How can a small antibody domain hold a surface where charged and greasy side chains sit side by side? That is the problem posed by this target, a bacterial PIN domain-containing protein, shown here perhaps as only one of its domains. A binder, here a nanobody, has to cover an exposed tryptophan and isoleucine while also answering a cluster of arginines and acids. Every structure and outcome below is computed by a structure prediction model, not measured, and may not reflect real binding.

Target sequence: MKGDRFVLDTNVLISAALSADSTPARVTLWVIAHARLIFAEATFEEFRSRLWRPKFDRYLTIERRNQILHDFSAIADWVELNDDALPVSSRDPDDDMFIRAAMAGSARWLVSGHKDLLDVQGLPAITILTPADMLKRISA
Starting nanobody, the first current lead: QVQLVESGGALVQPGGSLRLSCAASGFTSSNAIYRWYRQAPGKEREWVAGMASSAGITSYEDSVKGRFTISRDDARNTVYLQMNSLKPEDTAVYYCNVYDGRDYWGQGTQVTVSS

Predicted complex (target, then binder):
């Protein structure tokens, strides 16, 4: 798992930004330190646009949000997505960009708490799992 | 003294378009977040769209994504909300908001989508 390529979904990244001690934050920090975080423009844009929502104003200053986005964009490996039909897809079409990013980046791991994404089958090269399950693997 | 003045609210038919404007005065922060909220009768005020003062950073509530576009004219210190493919559920008073660590609100402009 050290040196592996990871896609983290938007909610994992948001949770990590809000709390340093959460399970998503511990996974995210481990990936930054020991592995390769993958972004596509679409997946980073979803994270960026979500982070500016007003419900985060009381947790994150404007300056802190800018710093978070700069730091994540600088450390990640970037991939380009194509419009080819997916071999499989989530019940939630907004999840397709994460599958596309994982395929394009040759990611071994896609970390998500989203049930529709966790239920995706037929991607033998990609393991989709929760932050809690990922934390168990990296802690063992 | 910060003032926000909304305009452009009107009655339109379903499927129509409107552009709302919010003229800001007394405000010059480059770190501000520009937002639109709306409040339908009997409902809580809800966030609709936002734009960080850096151009190109925009976000939208899911029900308006792809139909609404927030933009800003820096020279005129004016924020816009372009609303396309309007639906009856878009009927609300629309409020301009600027956030720089403090909230500033406009008076609101009424948008009504009805046959």
């Amino acid at each position: 798992m050290k040196g592996d390529r990871f896609v983290l979904d938007t909610n994992v990244l948001i949770s990590a930004a809000l709390s340093a001690d959460s399970t998503p934050a511990r996974v995210t920090l481990w990936v930054i330190a020991h592995a390769r975080l993958i972004f596509a423009e679409a997946t980073f844009e979803e994270f960026r646009s979500r982070l500016w929502r007003p419900k985060f104003d009381r947790y994150l200053t404007i300056e802190r949000r800018n710093q978070i986005l700069h730091d994540f964009s600088a450390i990640a490996d970037w991939v380009e997505l194509n419009d080819d039909a997916l071999p499989v897809s989530s019940r939630d079409p907004d999840d397709d960009m994460f599958i596309r990013a994982a395929m394009a980046g040759s990611a071994r791991w896609l970390v998500s708490g989203h049930k529709d994404l966790l239920d995706v089958q037929g991607l033998p090269a990609i393991t989709i799992l929760t932050p809690a399950d990922m934390l168990k693997r990296i802690s063992a | 003294q910060v003032q926000l003045v909304e305009s452009g609210g009107a009655l339109v038919q379903p499927g129509g378009s409107l552009r709302l404007s919010c003229a800001a005065s007394g405000f010059t922060s480059s770190n501000a977040i520009y937002r639109w909220y709306r409040q339908a009768p009997g409902k809580e005020r809800e966030w609709v769209a936002g734009m960080a003062s850096s151009a190109g950073i925009t976000s939208y509530e899911d029900s308006v994504k792809g139909r609404f576009t927030i933009s800003r004219d820096d020279a005129r210190n004016t924020v816009y909300l372009q609303m396309n493919s309007l639906k009856p559920e878009d009927t609300a008073v629309y409020y301009c908001n600027v956030y720089d660590g403090r909230d500033y609100w406009g008076q609101g402009t009424q948008v009504t989508v009805s046959s």

Residues are numbered sequentially along each chain. The predicted site on the target is mostly helical, with W52 and I62 as its nonpolar part and R48, R53, D57 and R65 among its charges. In the starting nanobody, CDR1 supplies I33, against W52 and I62, and R35, which forms a salt bridge with D57. CDR2 supplies A52, I57 and S59, and CDR3 supplies Y99. W47, Y60 and D62 in the framework meet the target's R53.

Problem: What happens when the current lead takes R35→H + I57→L + S59→G + D100→E?

Solution: The candidate scores far below the current lead, which stays in place. In the lead, R35 bridges to D57, hydrogen-bonds to the backbone of W52 and touches P54, though it also lies near the like-charged R65. I57 covers R48 and W52, S59 hydrogen-bonds to the backbone of S49, and D100 grazes I62. With all four mutations, the model cannot settle on a way to dock. Histidine carries a full positive charge less readily than arginine, so a weaker pairing with D57 may contribute, but the other three changes share the blame.

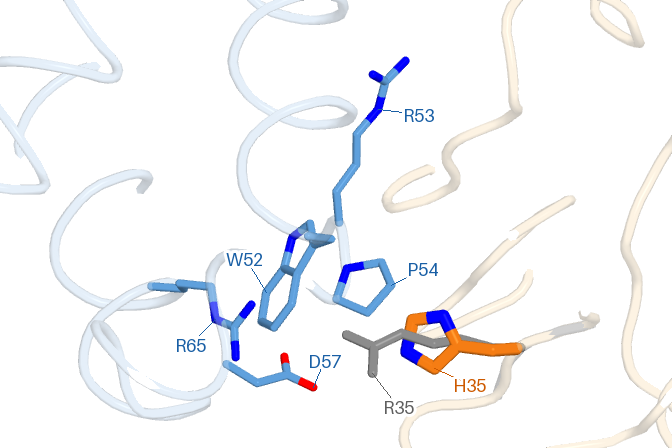
Old side chains are gray, new ones orange and the target's blue: R35→H, laid onto the earlier pose, near W52, P54 and D57. These views use one predicted model apiece and draw its polar contacts as dashes; the text goes by what most predictions agree on, which may be fewer bonds.

Problem: How does the current lead respond to A32→Y + I33→V, two neighbouring mutations in CDR1?

Solution: This candidate scores above the current lead, a plain predicted gain, and both mutations are carried forward. A32 has no steady contact with the target, while Y32 lightly touches I62. V33 keeps the contacts of I33 with W52 and I62, using a slightly smaller nonpolar side chain. Y99 in CDR3, unchanged itself, now reaches I62 as well as D57. The extra contact with I62 probably helps, though the two mutations are not separated.

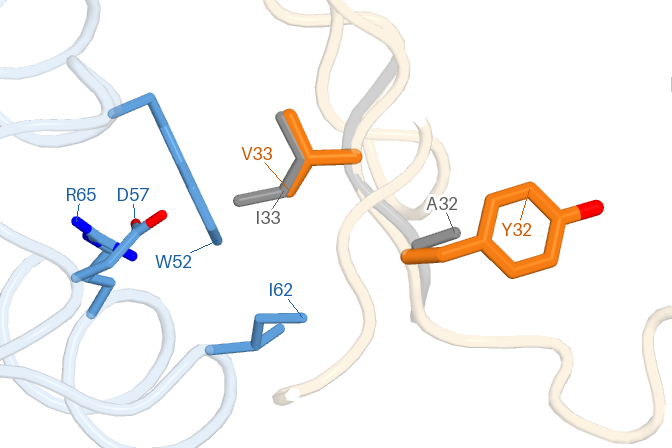
I33→V and A32→Y, with the target's W52, D57, I62 and R65.

Problem: Can CDR2 and CDR3 take S54→F + I57→V + S59→W + Y99→F?

Solution: The candidate scores far below the current lead, and none of the four is kept. Before the change, S54 only brushes N66, I57 covers R48 and W52, S59 rests on S49, and Y99 touches D57 and I62. Afterwards no docked arrangement is predicted with confidence. Two small serines have become large aromatic residues, so crowding is a possible cause, but the candidate does not show which mutation matters most.

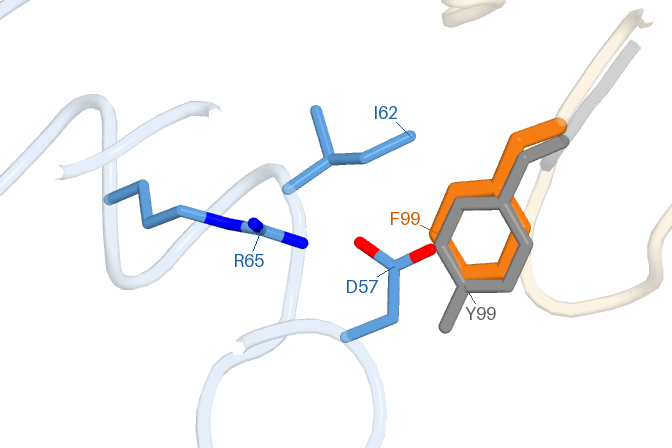
Y99→F, with the target's D57, I62 and R65.

Problem: What follows from Y32→I + A52→M + S54→Q + S59→H?

Solution: A large predicted loss follows, and the current lead stands. Y32 in CDR1 has a light contact with I62. In CDR2, A52 sits against W52, S54 skims N66 and S59 meets S49. The model finds no dependable placement for the altered binder. All three CDR2 replacements are bulkier than the originals, which may be hard to fit together, but the individual effects remain unknown.

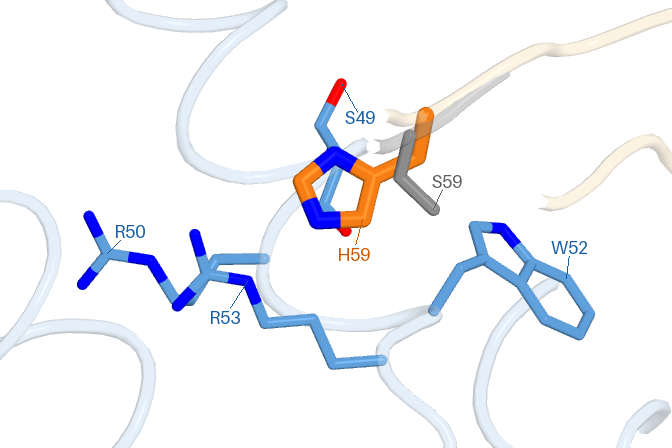
S59→H, with the target's S49, R50, W52 and R53.

Problem: What if the centre of the binding surface changes through V33→G + R35→Q + I57→Y + T58→V?

Solution: The candidate falls far below the current lead and is set aside. V33 had touched W52 and I62, R35 had held D57, and I57 had covered R48 and W52, while T58 only grazed E45 and S49. None of these contacts can be relied on in the new prediction. Glutamine is neutral, so it cannot replace arginine's salt bridge, and that is one likely cost among several.

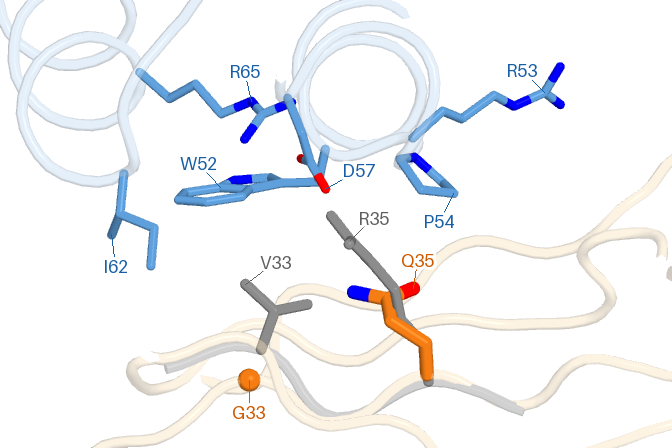
R35→Q and V33→G, laid onto the earlier pose, near the target's W52, D57 and I62.

Problem: Two residues that lightly touch I62 change together, Y32→D + D100→P. How does the candidate fare?

Solution: It scores far below the current lead, so neither mutation is adopted. Y32 in CDR1 and D100 in CDR3 each make only a slight contact with I62, yet the changed pair leaves the model without a trusted docked position. Such small contacts do not explain so large a loss. Proline restricts the backbone, so a reshaped CDR3 is one possibility.

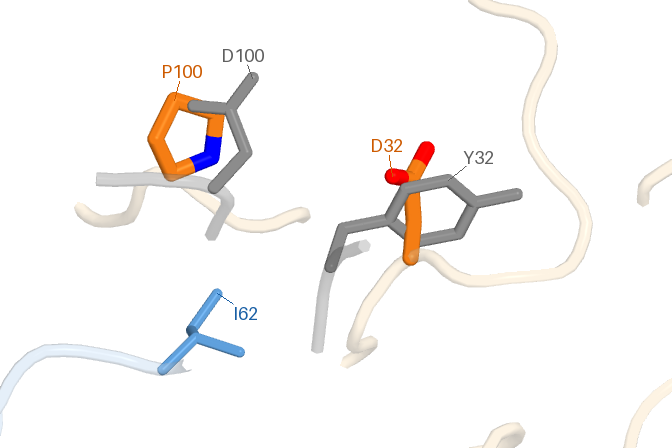
D100→P and Y32→D, laid onto the earlier pose, near the target's I62.

Problem: What is the effect of A52→E + T58→K + S59→Q + Y99→F?

Solution: The candidate scores level with the current lead, with no clear gain or loss, so the lead is unchanged. E52 still lies against W52, K58 still skims E45 and S49, and F99 still meets D57 and I62. Q59 keeps S49 and adds W52, while the unchanged V33 loses its contact with I62. The gain at Q59 may offset the loss at V33. Phenylalanine lacks tyrosine's hydroxyl, so that group does not seem essential at position 99 in this setting.

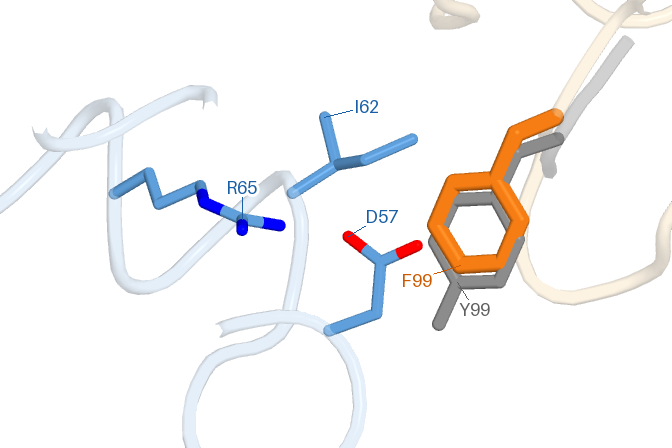
Y99→F, with the target's D57, I62 and R65.

Problem: Can CDR1 accept N31→L + V33→A?

Solution: The predicted loss is large, and the current lead remains. N31 rests on I62 in this lead, and V33 touches both W52 and I62. Once both change, no docking arrangement is predicted reliably. Alanine offers less nonpolar surface than valine, which may leave W52 and I62 poorly covered, but N31→L could equally be responsible.

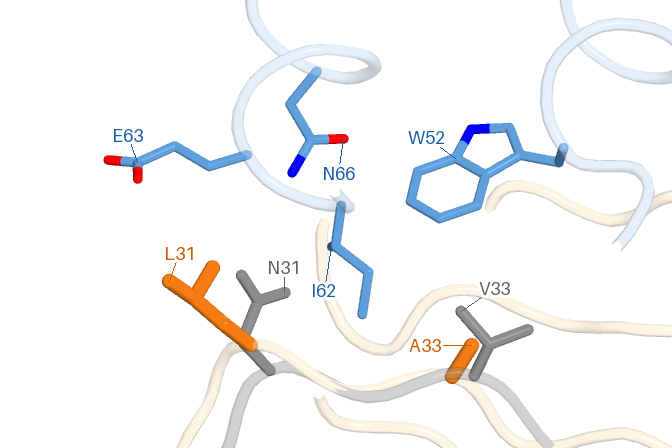
N31→L and V33→A, with the target's W52, I62, E63 and N66.

Problem: What does the current lead do with V33→L + R35→V, both in CDR1?

Solution: It does badly: the candidate scores far below it and is dropped. V33 had covered W52 and I62, and R35 had joined D57 by a salt bridge and the W52 backbone by a hydrogen bond. The new pair has no confidently predicted position on the target. Valine at 35 has neither charge nor a polar group to offer D57, a probable cost, while the contribution of L33 cannot be separated.

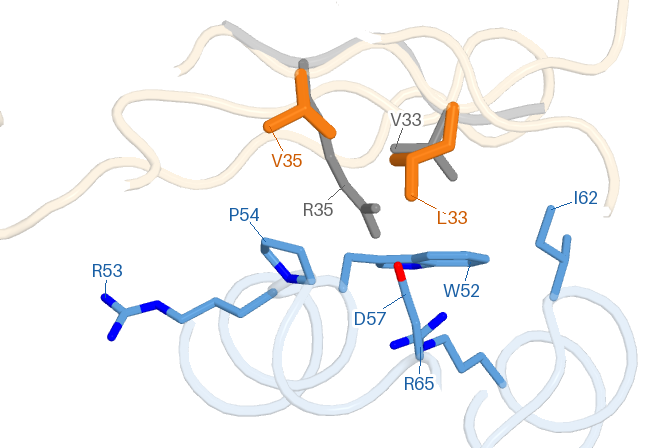
R35→V and V33→L, laid onto the earlier pose, near the target's W52, D57 and I62.

Problem: How does the candidate with S53→T + S54→V + A55→G + R102→E compare?

Solution: It scores above the current lead, another plain predicted gain, and all four mutations are carried forward. The visible change is in CDR2, where S54 had only brushed N66 and V54 now rests firmly against it. Positions 53 and 55, also in CDR2, and 102 in CDR3 have no steady target contact before or after. Valine's larger nonpolar side chain may explain the fuller contact, but the contacts do not reveal what the other three contribute.

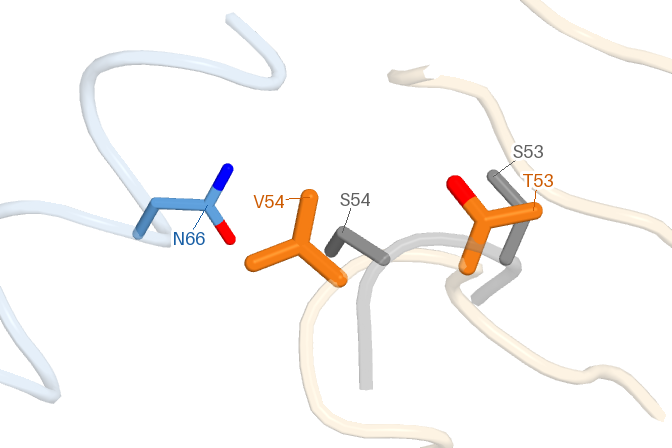
S54→V and S53→T, with the target's N66.

Problem: Can the new current lead absorb Y32→F + V33→R + A52→R + S59→N?

Solution: No, the candidate scores far below it. V33 covers W52 and I62, A52 also sits on W52, S59 meets S49, and Y32 lightly touches I62. After the changes the model has no firm view of how the partners meet. Two added arginines bring positive charge to a site that already holds several arginines, so repulsion is a reasonable suspicion, though Y32→F and S59→N are also present.

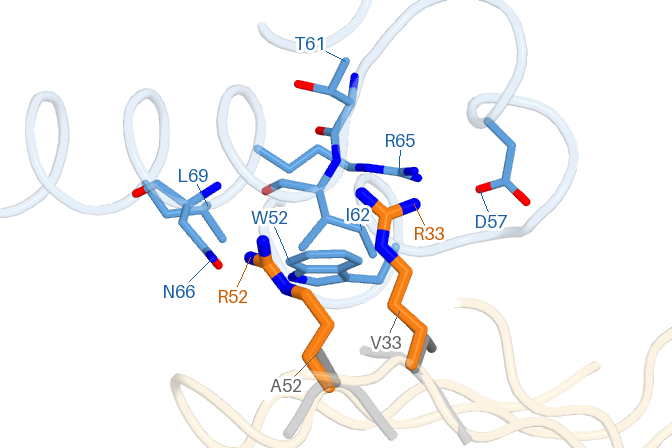
V33→R and A52→R, laid onto the earlier pose, near the target's W52, I62 and R65.

Problem: What happens with N31→S + A52→S + S59→G + G101→T?

Solution: A large predicted loss, and the current lead holds. In this lead N31 hydrogen-bonds to N66, A52 touches W52, S59 leans on S49, and G101 in CDR3 slightly contacts I62. The replacements give no dependable docked structure. Serine is shorter than asparagine and may not reach N66 as well, but three other mutations cloud the comparison.

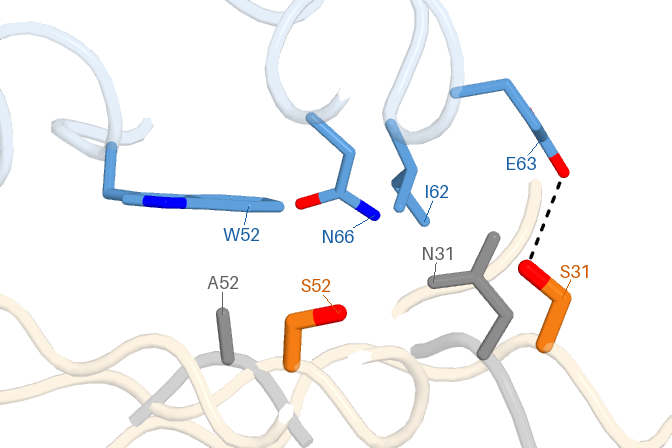
N31→S and A52→S, with the target's W52, I62, E63 and N66.

Problem: What if only Y32→F + S59→A are introduced?

Solution: The candidate scores below the current lead, a plain loss rather than a collapse, and the lead is kept. F32 still has its light contact with I62, and A59 still rests on S49, so the listed contacts do not account for the drop. Each mutation removes a hydroxyl group, and the loss of polarity may matter at one position or both.

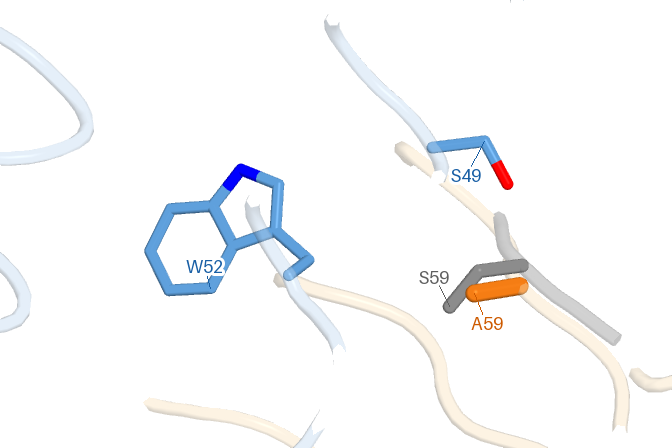
S59→A, with the target's S49 and W52.

Problem: How does N31→L + D100→K affect the current lead?

Solution: The candidate scores far below the lead, which is retained. N31 had formed a hydrogen bond with N66, and D100 had a faint contact with I62. Neither survives in a trustworthy arrangement. Leucine's side chain cannot form a hydrogen bond, a likely part of the loss, but D100→K also reverses a charge in CDR3, and the two effects are not isolated.

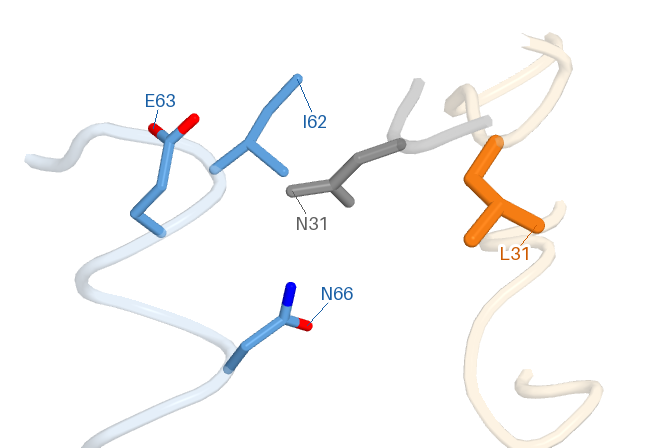
N31→L, laid onto the earlier pose, near the target's I62, E63 and N66.

Problem: Does Y32→F + R35→S + I57→Y + Y99→S suit this site?

Solution: The prediction says not: the candidate is far below the current lead. It gives up R35's salt bridge with D57, I57's cover over R48 and W52, and Y99's contacts with D57 and I62, along with the slight touch of Y32 on I62. No confident docking replaces them. Serine is small and uncharged, so it probably cannot stand in for arginine at 35, although the other changes may be just as costly.

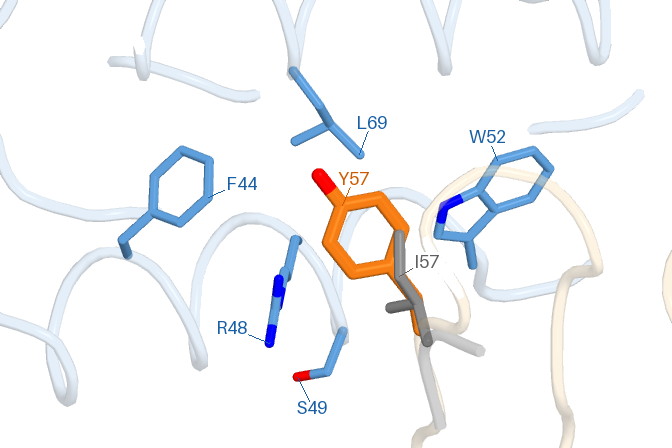
I57→Y, laid onto the earlier pose, near the target's R48, S49 and W52.

Problem: Where does the binder go with N31→K + R35→Y + A52→L + D100→E?

Solution: It scores below the current lead and docks in a different place, so the lead stays. Instead of meeting N66, D57 and W52, the binder's K31 touches the target's I75, Y35 touches its A33 and H34, and L52 touches its I32. E100 has no steady contact. Replacing R35 with tyrosine removes the charge that pairs with D57, which may loosen the hold on the original site, but the shift belongs to the whole set.

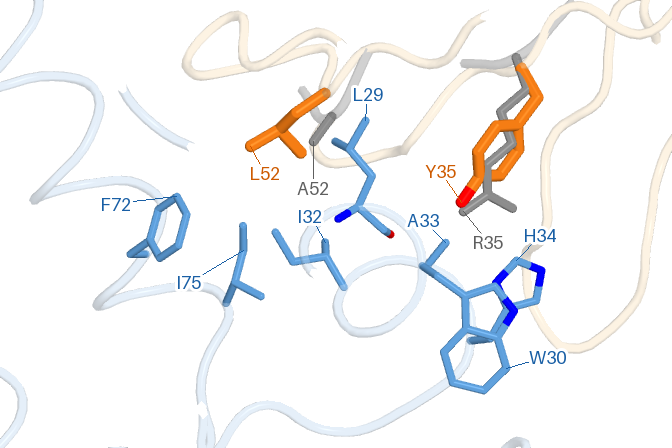
R35→Y and A52→L, with the old binder laid onto the new pose, near the target's I32, A33, H34 and I75.

Problem: What is the result of R35→G + V54→Y + I57→Q + G101→A?

Solution: The candidate scores far below the current lead and is not carried on. R35 had paired with D57, V54 had rested on N66, I57 had covered R48 and W52, and G101 had just touched I62. The model no longer commits to any docked form. Glycine has no side chain with which to reach D57, a probable weakness, yet any of the other mutations could add to it.

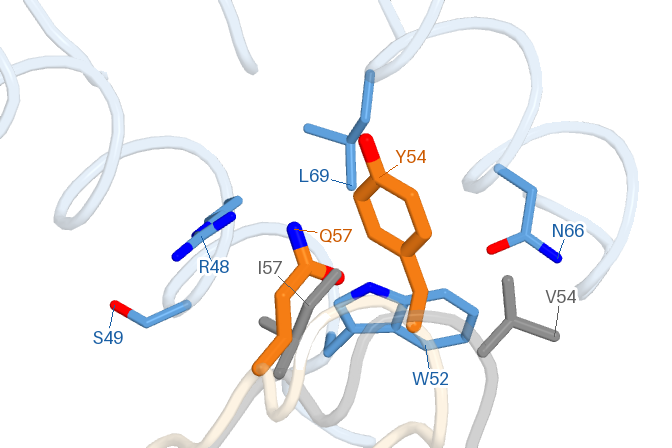
V54→Y and I57→Q, laid onto the earlier pose, near the target's R48, W52 and N66.

Problem: And what of R35→Q + I57→Y + S59→D + Y99→W?

Solution: The predicted loss is large, and the current lead is unchanged. The lead's salt bridge from R35 to D57, its I57 contact with R48 and W52, its S59 contact with S49 and its Y99 contacts with D57 and I62 all lack a confident counterpart. Neutral glutamine cannot restore the lost charge pair, though this candidate cannot say how much that matters beside the other three changes.

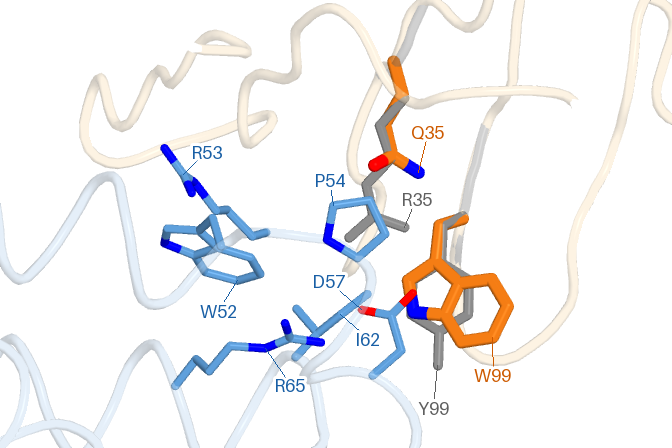
R35→Q and Y99→W, laid onto the earlier pose, near the target's W52, D57 and I62.

Problem: Which design is best overall?

Solution: It is the current lead that combines A32→Y + I33→V with S53→T + S54→V + A55→G + R102→E. It scores far above the starting nanobody, and its predicted interface is confident.

Best design: QVQLVESGGALVQPGGSLRLSCAASGFTSSNYVYRWYRQAPGKEREWVAGMATVGGITSYEDSVKGRFTISRDDARNTVYLQMNSLKPEDTAVYYCNVYDGEDYWGQGTQVTVSS

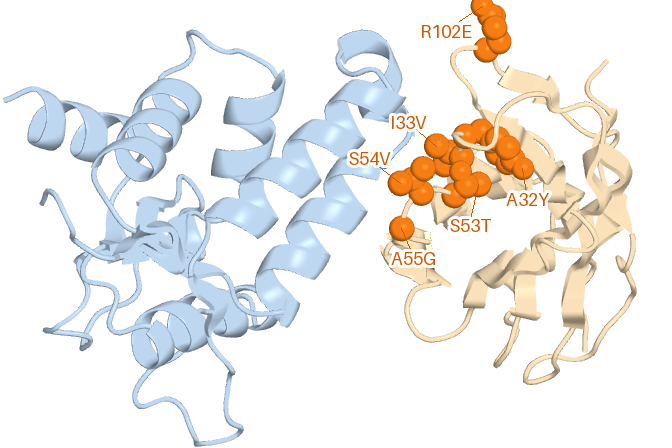
The whole final complex, with the target pale blue, the binder pale orange and the side chains that differ from the start as orange spheres.

Problem: What does this target want from a binder?

Solution: The predictions favor a positive charge facing D57, a compact nonpolar surface over W52 and I62, and polar contact near N66. R35 fills the first role, and every candidate that replaces it scores lower, always with other mutations present. At 33, valine serves well, while glycine, alanine, leucine and arginine all appear in losing sets. I57 covers R48 and W52, and no candidate that changes it succeeds. N31 hydrogen-bonds to N66 beside V54, whereas the larger phenylalanine, glutamine and tyrosine at 54 occur only in losing company.

Some positions look more forgiving. Y99→F, A52→E and S59→Q are tolerated together, although other changes at these positions accompany losses. Y32 is best left alone on present evidence, since even phenylalanine appears only in candidates that score lower. The predictions advise against giving up the charge at 35, placing arginine over W52 and I62, or changing several contact residues at once. Most of these lessons come from combined mutations, so they are guides to what to test singly, not settled rules.